# Shaping a minibinder for a hemerythrin-like protein

The target is a hemerythrin-like domain-containing protein from Pseudoteredinibacter. Its site is a mostly helical surface that mixes hydrophobic and charged side chains.

Target sequence: MHPVYRQLCSDHRHIQRLLRCMRTIVNPLGDEGISPERLDLLLDIVEYIKTYPEYWHHPIEDQVFSLLLLKRVPESDLLREIICDHGRMEKQTLELEQILRSIAQGCVVPMKNLRTQAELYIHNQADHVEKENKWVYPLMEQHLNNSDWDWIAEKLPAIDDPLFGQQRREDYETLYGNIVAGEEDLLRIGSH

Starting binder, 64 residues: MRFELPNGFDLSDISDEELRRILDVLFDNNLLLDFVEFLDRSGIKDFREAFEEFMEEERRERRR

A model of the two together, with the target as the first chain:
Amino acid sequence: MHPVYRQLCSDHRHIQRLLRCMRTIVNPLGDEGISPERLDLLLDIVEYIKTYPEYWHHPIEDQVFSLLLLKRVPESDLLREIICDHGRMEKQTLELEQILRSIAQGCVVPMKNLRTQAELYIHNQADHVEKENKWVYPLMEQHLNNSDWDWIAEKLPAIDDPLFGQQRREDYETLYGNIVAGEEDLLRIGSH
Amino acid sequence: MRFELPNGFDLSDISDEELRRILDVLFDNNLLLDFVEFLDRSGIKDFREAFEEFMEEERRERRR
């Protein structure tokens, strides 16, 4: 397994962990509002998504998927749809960020509106990753050889995921702690 | 290190070095998808000719 392909697969697993954490924050939102701590976690999640998934992961995928299209692999319509999804998802991230920052600045936002928008956001992010894993990543493995991946790797500077990588940013320590704590809670509940 | 493309392109006049250079240009400028769409609409089978026509079109559009 080429290191670039391994990194892309690992990024998907990390995104899925992040979305599970995000879901646990969003699901209980009700009429009593959102605590400052939970709001900060959601802002950290959105900032992280802009910083690594949208900055590194999506642009890499767009080029790899375009290379697959040049190689005339099957499922060309799906590949084009997935590439278009990245632009739409990035717009959705900005829209959610605007809602969250409005709340942080003291604007009154109905919690039903925040919960609905965040639930849709989580669904769209998860659905996108699942479609790629099921239908696109197998095509990458089948149709890209080591020379293709080496060429892609030469184009990409080394990056470290600021949340899940080797040198986590201090800004993300609270978010990371919440992700891990939530996973440990699920293991305790499941073992009962 | 060999870069492979599918059947249907005329690559007889292109060295591996030139093919790599063309792909570098397309990648570095985020033009791979646009080039694929150009290939679909133009029907040109000569890869160098397709790239040259595409890049001429792209340069003209950037001057607008």

The binder's helix 1 faces target Trp151 and Lys155, its helix 2 lies along target Leu70 and Arg80, and its opening loop passes target Lys71 and Arg72. Every structure and binding outcome here comes from computation rather than experiment.

## Step 1: Phe27→Trp

Problem: What does Phe27→Trp in helix 1 do to the starting design?

Solution: The modelled interface improves. Phenylalanine rests against target Gln63, Trp151 and Lys155. Tryptophan keeps those neighbours, reaches Ile152 and adds a backbone hydrogen bond with Gln63, so the larger ring probably fills this space better. The swap is kept.

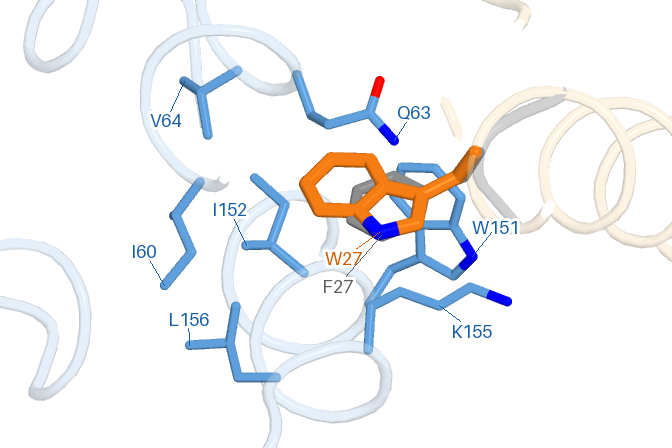
Phe27→Trp near target Gln63, Trp151, Ile152 and Lys155, with the old side chain gray, the new one orange and target residues blue. Only one of the repeated predictions is pictured each time, with dashes for its possible hydrogen bonds; some don't hold up in repeat predictions, and the text doesn't count them.

## Step 2: Val36→Ile and Leu39→Lys

Problem: How does the best design so far respond to Val36→Ile and Leu39→Lys in helix 2?

Solution: It becomes a far poorer predicted binder, and both swaps are dropped. Ile36 keeps valine's contacts with target Leu69 and Leu70 and adds Ser66. Leu39 only grazes the target, whereas Lys39 puts a positive charge beside target Arg72. Binder Glu4 also loses its backbone hydrogen bond with target Lys71. Repulsion is a plausible cause, though neither swap is tested alone.

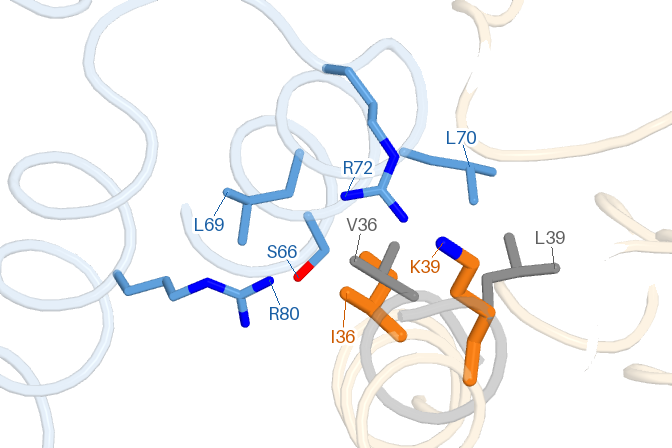
Val36→Ile and Leu39→Lys beside target Ser66, Leu69, Leu70 and Arg72.

## Step 3: Val36→Tyr and Leu39→Asp

Problem: What about Val36→Tyr and Leu39→Asp at the same positions?

Solution: Predicted binding is about the same, so neither is kept. Tyr36 retains valine's contacts, touches target Arg72 and hydrogen-bonds to Arg80, while Asp39 forms a salt bridge with Arg72. Binder Asp40, however, loses its bridge to target Arg80, which may offset the gains.

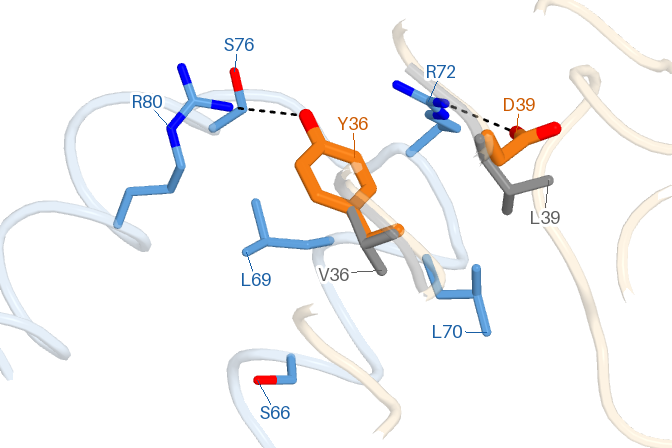
Val36→Tyr and Leu39→Asp with target Leu69, Leu70, Arg72 and Arg80.

## Step 4: Asp24→Gln

Problem: What follows from Asp24→Gln in helix 1?

Solution: The swap is predicted to diminish binding. Aspartate hydrogen-bonds to target Trp151 and forms a salt bridge with Lys155, whereas neutral glutamine merely lies against Lys155. Binder Asp28 loses its bridge to that lysine too. Negative charge seems useful here, and Asp24 stays.

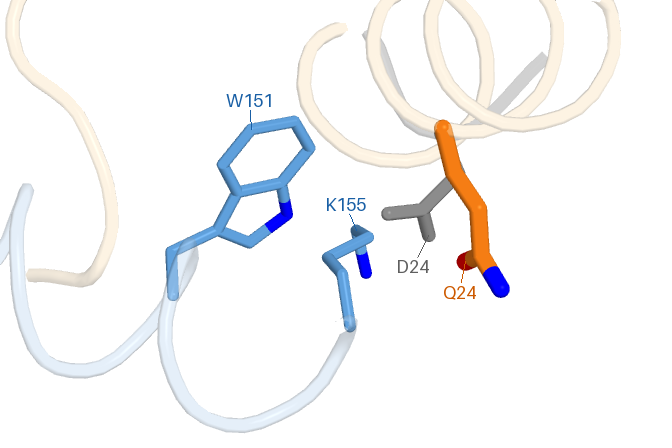
Asp24→Gln next to target Trp151 and Lys155.

## Step 5: Gly8→Val

Problem: How does Gly8→Val in the opening loop fare?

Solution: The result is a better predicted binder, and Val8 is carried forward. Neither residue makes steady contact with the target, so the effect looks indirect. Binder Phe9 and Phe47 now meet target Leu70 and binder Trp27 reaches target Val64, while binder Phe3 leaves target Leu67 and Lys71. Valine, being less flexible than glycine, may settle the loop differently.

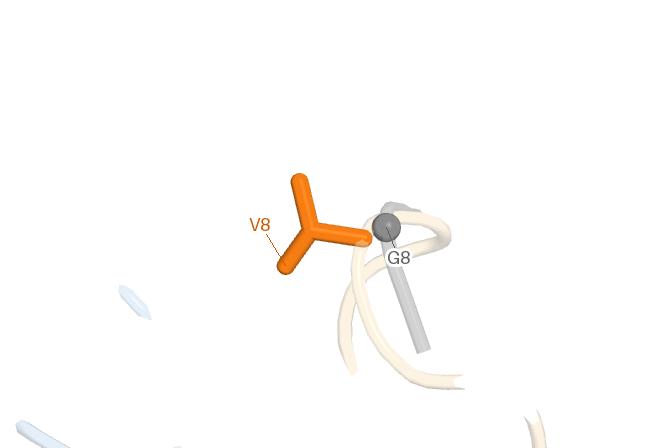
Gly8→Val, with no target residue near enough to draw.

## Step 6: Glu37→Arg

Problem: What does the charge reversal Glu37→Arg do in helix 2?

Solution: The modelled interface holds roughly level, and Glu37 stays. A salt bridge with target Arg80 gives way to neighbouring positive charges. The contacts do not explain why this costs so little.

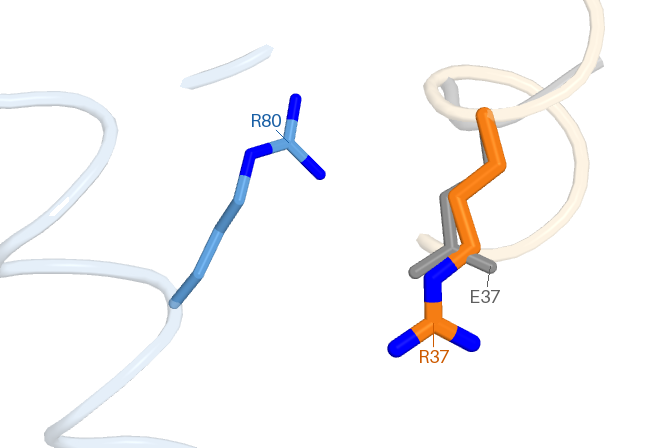
Glu37→Arg beside target Arg80.

## Step 7: Pro6→Asp

Problem: What is the effect of Pro6→Asp in the opening loop?

Solution: Predicted binding hardly moves, so Pro6 remains. Proline sits against target Lys71 and Arg72, while aspartate finds no lasting partner. The loop may compensate: binder Phe3 takes over from Glu4 in the backbone hydrogen bond with target Lys71, and binder Leu5 also touches that lysine.

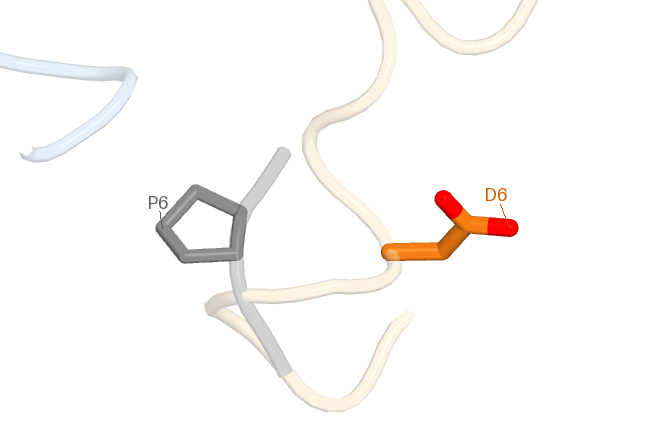
Pro6→Asp, with the old binder laid onto the new pose and no target residue close enough to show.

## Step 8: Leu23→Met and Leu39→Thr

Problem: What happens with Leu23→Met in helix 1 and Leu39→Thr in helix 2?

Solution: Together they are predicted to boost binding, and both join the best design so far. Flexible Met23 keeps leucine's contact with target Trp151 and also reaches Leu70. Small, polar Thr39 replaces a glancing contact with a hydrogen bond to target Arg72. These gains apparently outweigh binder Trp27 leaving target Val64 and binder Phe47 leaving target Leu70, but neither swap can be credited alone.

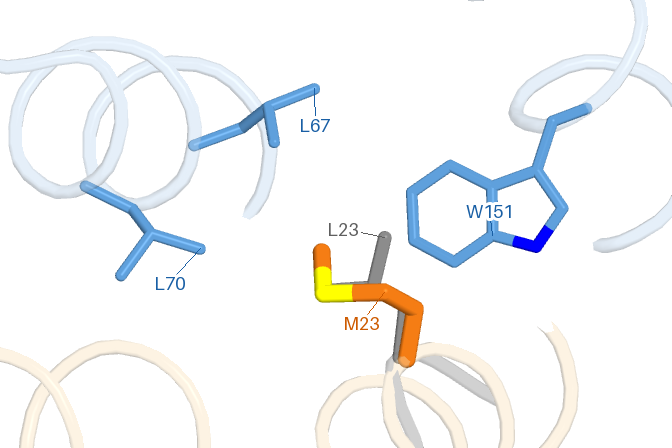
Leu23→Met among target Leu67, Leu70 and Trp151.

## Step 9: Glu4→Asp and Leu32→Ala

Problem: How do Glu4→Asp in the opening loop and Leu32→Ala in helix 2 turn out?

Solution: The modelled interface deteriorates sharply, and the pair is discarded. Asp4 preserves the backbone hydrogen bond with target Lys71. Leu32 nestles against target Ser66 and Leu67, but short alanine only brushes Gln63 and Ser66. Lost packing is the likelier cause, although the swaps are not separated.

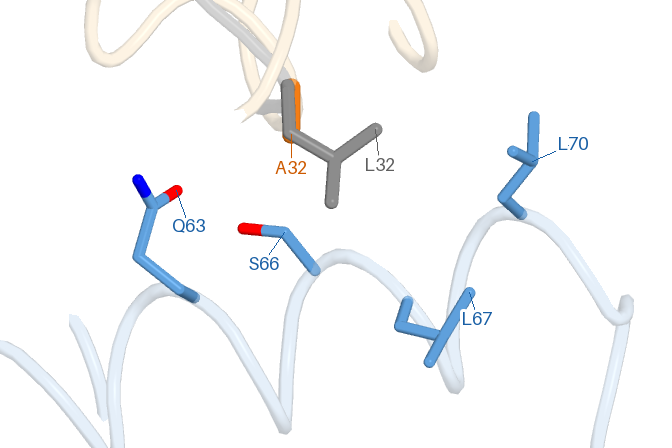
Leu32→Ala facing target Gln63, Ser66, Leu67 and Leu70.

## Step 10: Phe3→Leu and Thr39→Phe

Problem: What comes of Phe3→Leu in the opening loop with Thr39→Phe in helix 2?

Solution: This is a poorer predicted binder, so neither swap is adopted. Leu3 touches target Trp151 as phenylalanine does. Phe39 leans on target Arg72 but lacks threonine's hydrogen bond, and binder Leu32 loses target Ser66 and Leu67. The bulky ring may shift helix 2, though either swap could contribute.

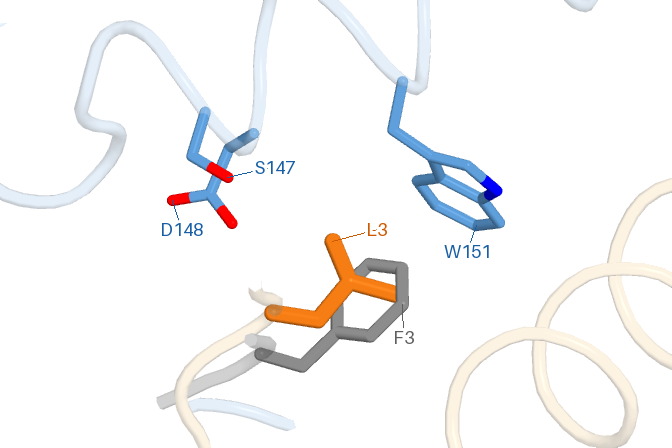
Phe3→Leu near target Ser147, Asp148 and Trp151.

## Step 11: Arg20→Asn

Problem: How does the design respond to Arg20→Asn in helix 1?

Solution: Predicted binding is essentially unchanged, and Arg20 stays. Arginine lies against target Trp151 and forms a salt bridge with Glu154, while asparagine holds neither. Those contacts appear to contribute little overall.

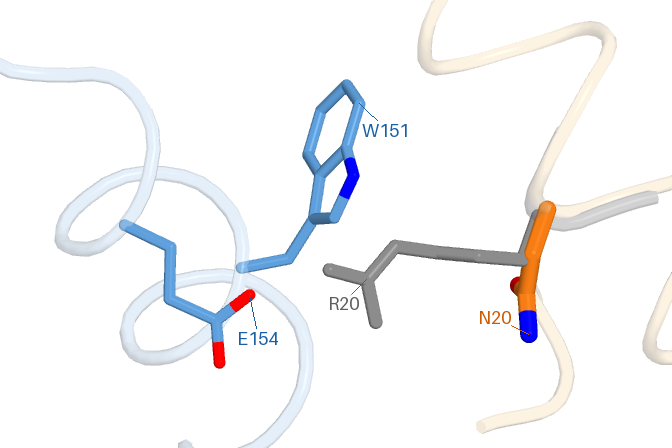
Arg20→Asn beside target Trp151 and Glu154.

## Step 12: Met23→Arg and Leu32→Ala

Problem: What do Met23→Arg in helix 1 and Leu32→Ala in helix 2 do together?

Solution: They are predicted to diminish binding greatly and are dropped. Arg23 keeps target Trp151 and gains a salt bridge with Asp148, but gives up Leu70. Ala32 again loses leucine's packing, and binder Phe3 and Glu37 part from target Trp151 and Arg80, respectively. Sharing Ala32 with step 9 casts suspicion on it, leaving arginine's own effect unknown.

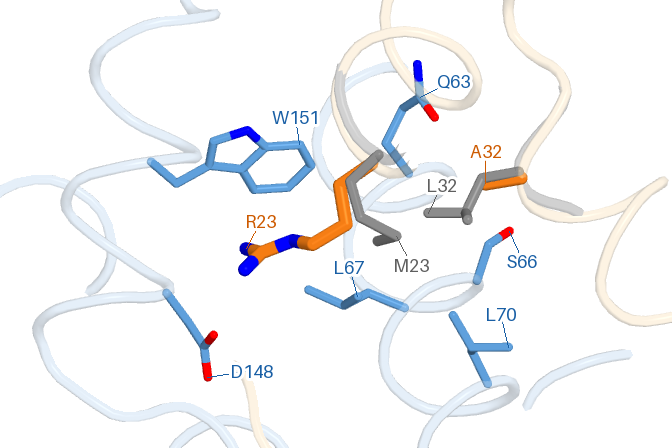
Met23→Arg and Leu32→Ala with target Ser66, Leu67, Leu70, Asp148 and Trp151.

## Step 13: Phe35→Arg

Problem: Where does Phe35→Arg in helix 2 lead?

Solution: It gives a much poorer predicted binder, so Phe35 remains. Phenylalanine covers target Leu70, whereas the arginine variant cannot be placed reliably and its contacts are unknown. A charged group probably suits this hydrophobic spot badly.

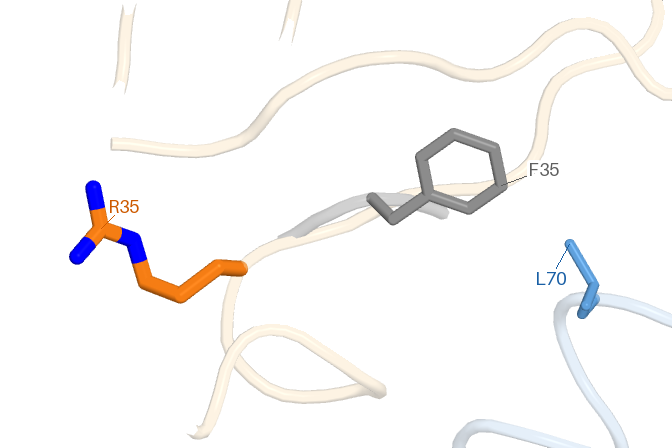
Phe35→Arg near target Leu70, with the variant laid onto the earlier design's pose.

## Step 14: Asp24→His

Problem: How does Asp24→His in helix 1 compare with the best design so far?

Solution: The modelled interface deteriorates, and Asp24 is retained. Histidine touches target Trp151 and Lys155 and hydrogen-bonds to the lysine, but lacks aspartate's salt bridge and its hydrogen bond to Trp151. As with glutamine, polarity alone seems not to replace the charge.

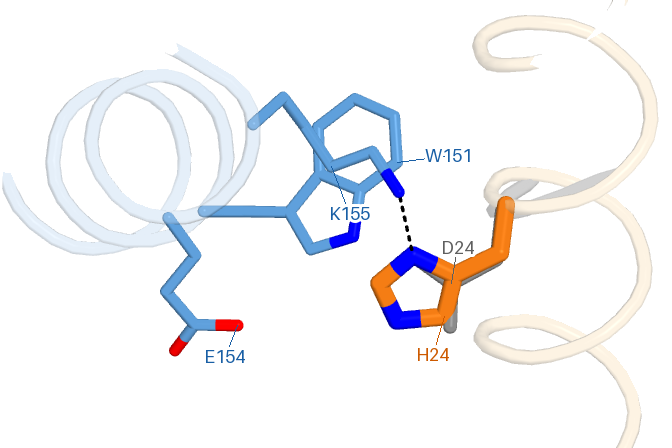
Asp24→His next to target Trp151, Glu154 and Lys155.

## Step 15: Val8→Glu and Phe9→Glu

Problem: What results from Val8→Glu and Phe9→Glu in the opening loop?

Solution: Predicted binding falls steeply, and neither swap is kept. Val8 only skims target Arg72, but Phe9 rests on Leu70 and Arg72, and neither glutamate makes stable contact. Binder Leu32 also trades target Ser66 and Leu67 for Gln63. Losing the ring may be the main cost, though a change in loop shape could contribute.

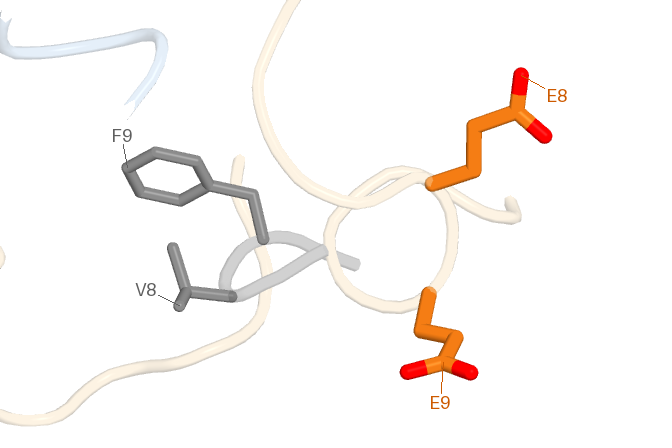
Val8→Glu and Phe9→Glu, with the old binder laid onto the new pose and no target residue within drawing range.

## What this target wants from a binder

The best design overall carries Gly8→Val, Leu23→Met, Phe27→Trp and Leu39→Thr, and is a far better predicted binder than the start.

Final sequence: MRFELPNVFDLSDISDEELRRIMDVLWDNNLLLDFVEFTDRSGIKDFREAFEEFMEEERRERRR

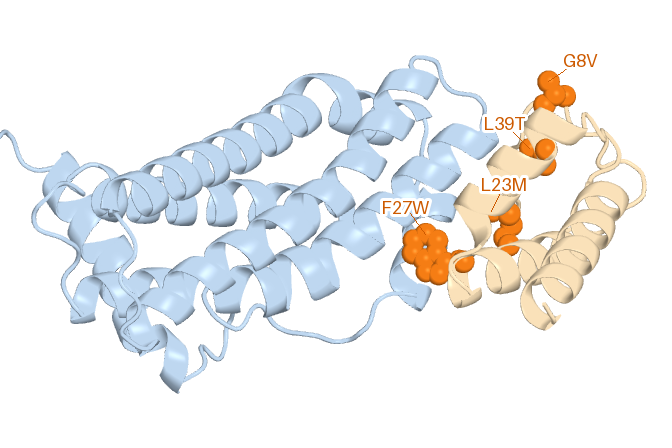
The whole final complex, with the target pale blue, the binder pale orange and side chains that differ from the start as orange spheres.

The predictions favor hydrophobic cover over target Leu67, Leu69 and Leu70, supplied by binder Phe9, Met23, Leu32, Phe35 and Val36. They also favor tryptophan at binder position 27, against target Gln63, Trp151 and Ile152, and valine over glycine at loop position 8.

Among polar contacts, they favor aspartate at binder position 24, facing target Trp151 and Lys155. Threonine at 39 appears to suit target Arg72, though its gain is seen only alongside Met23. Binder positions 6, 20 and 37 tolerate the swaps tried.

The predictions argue against arginine at binder position 35 and against removing the charge at 24. With less certainty, because the swaps come in pairs, they also discourage alanine at 32, glutamates at 8 and 9, and lysine or phenylalanine at 39.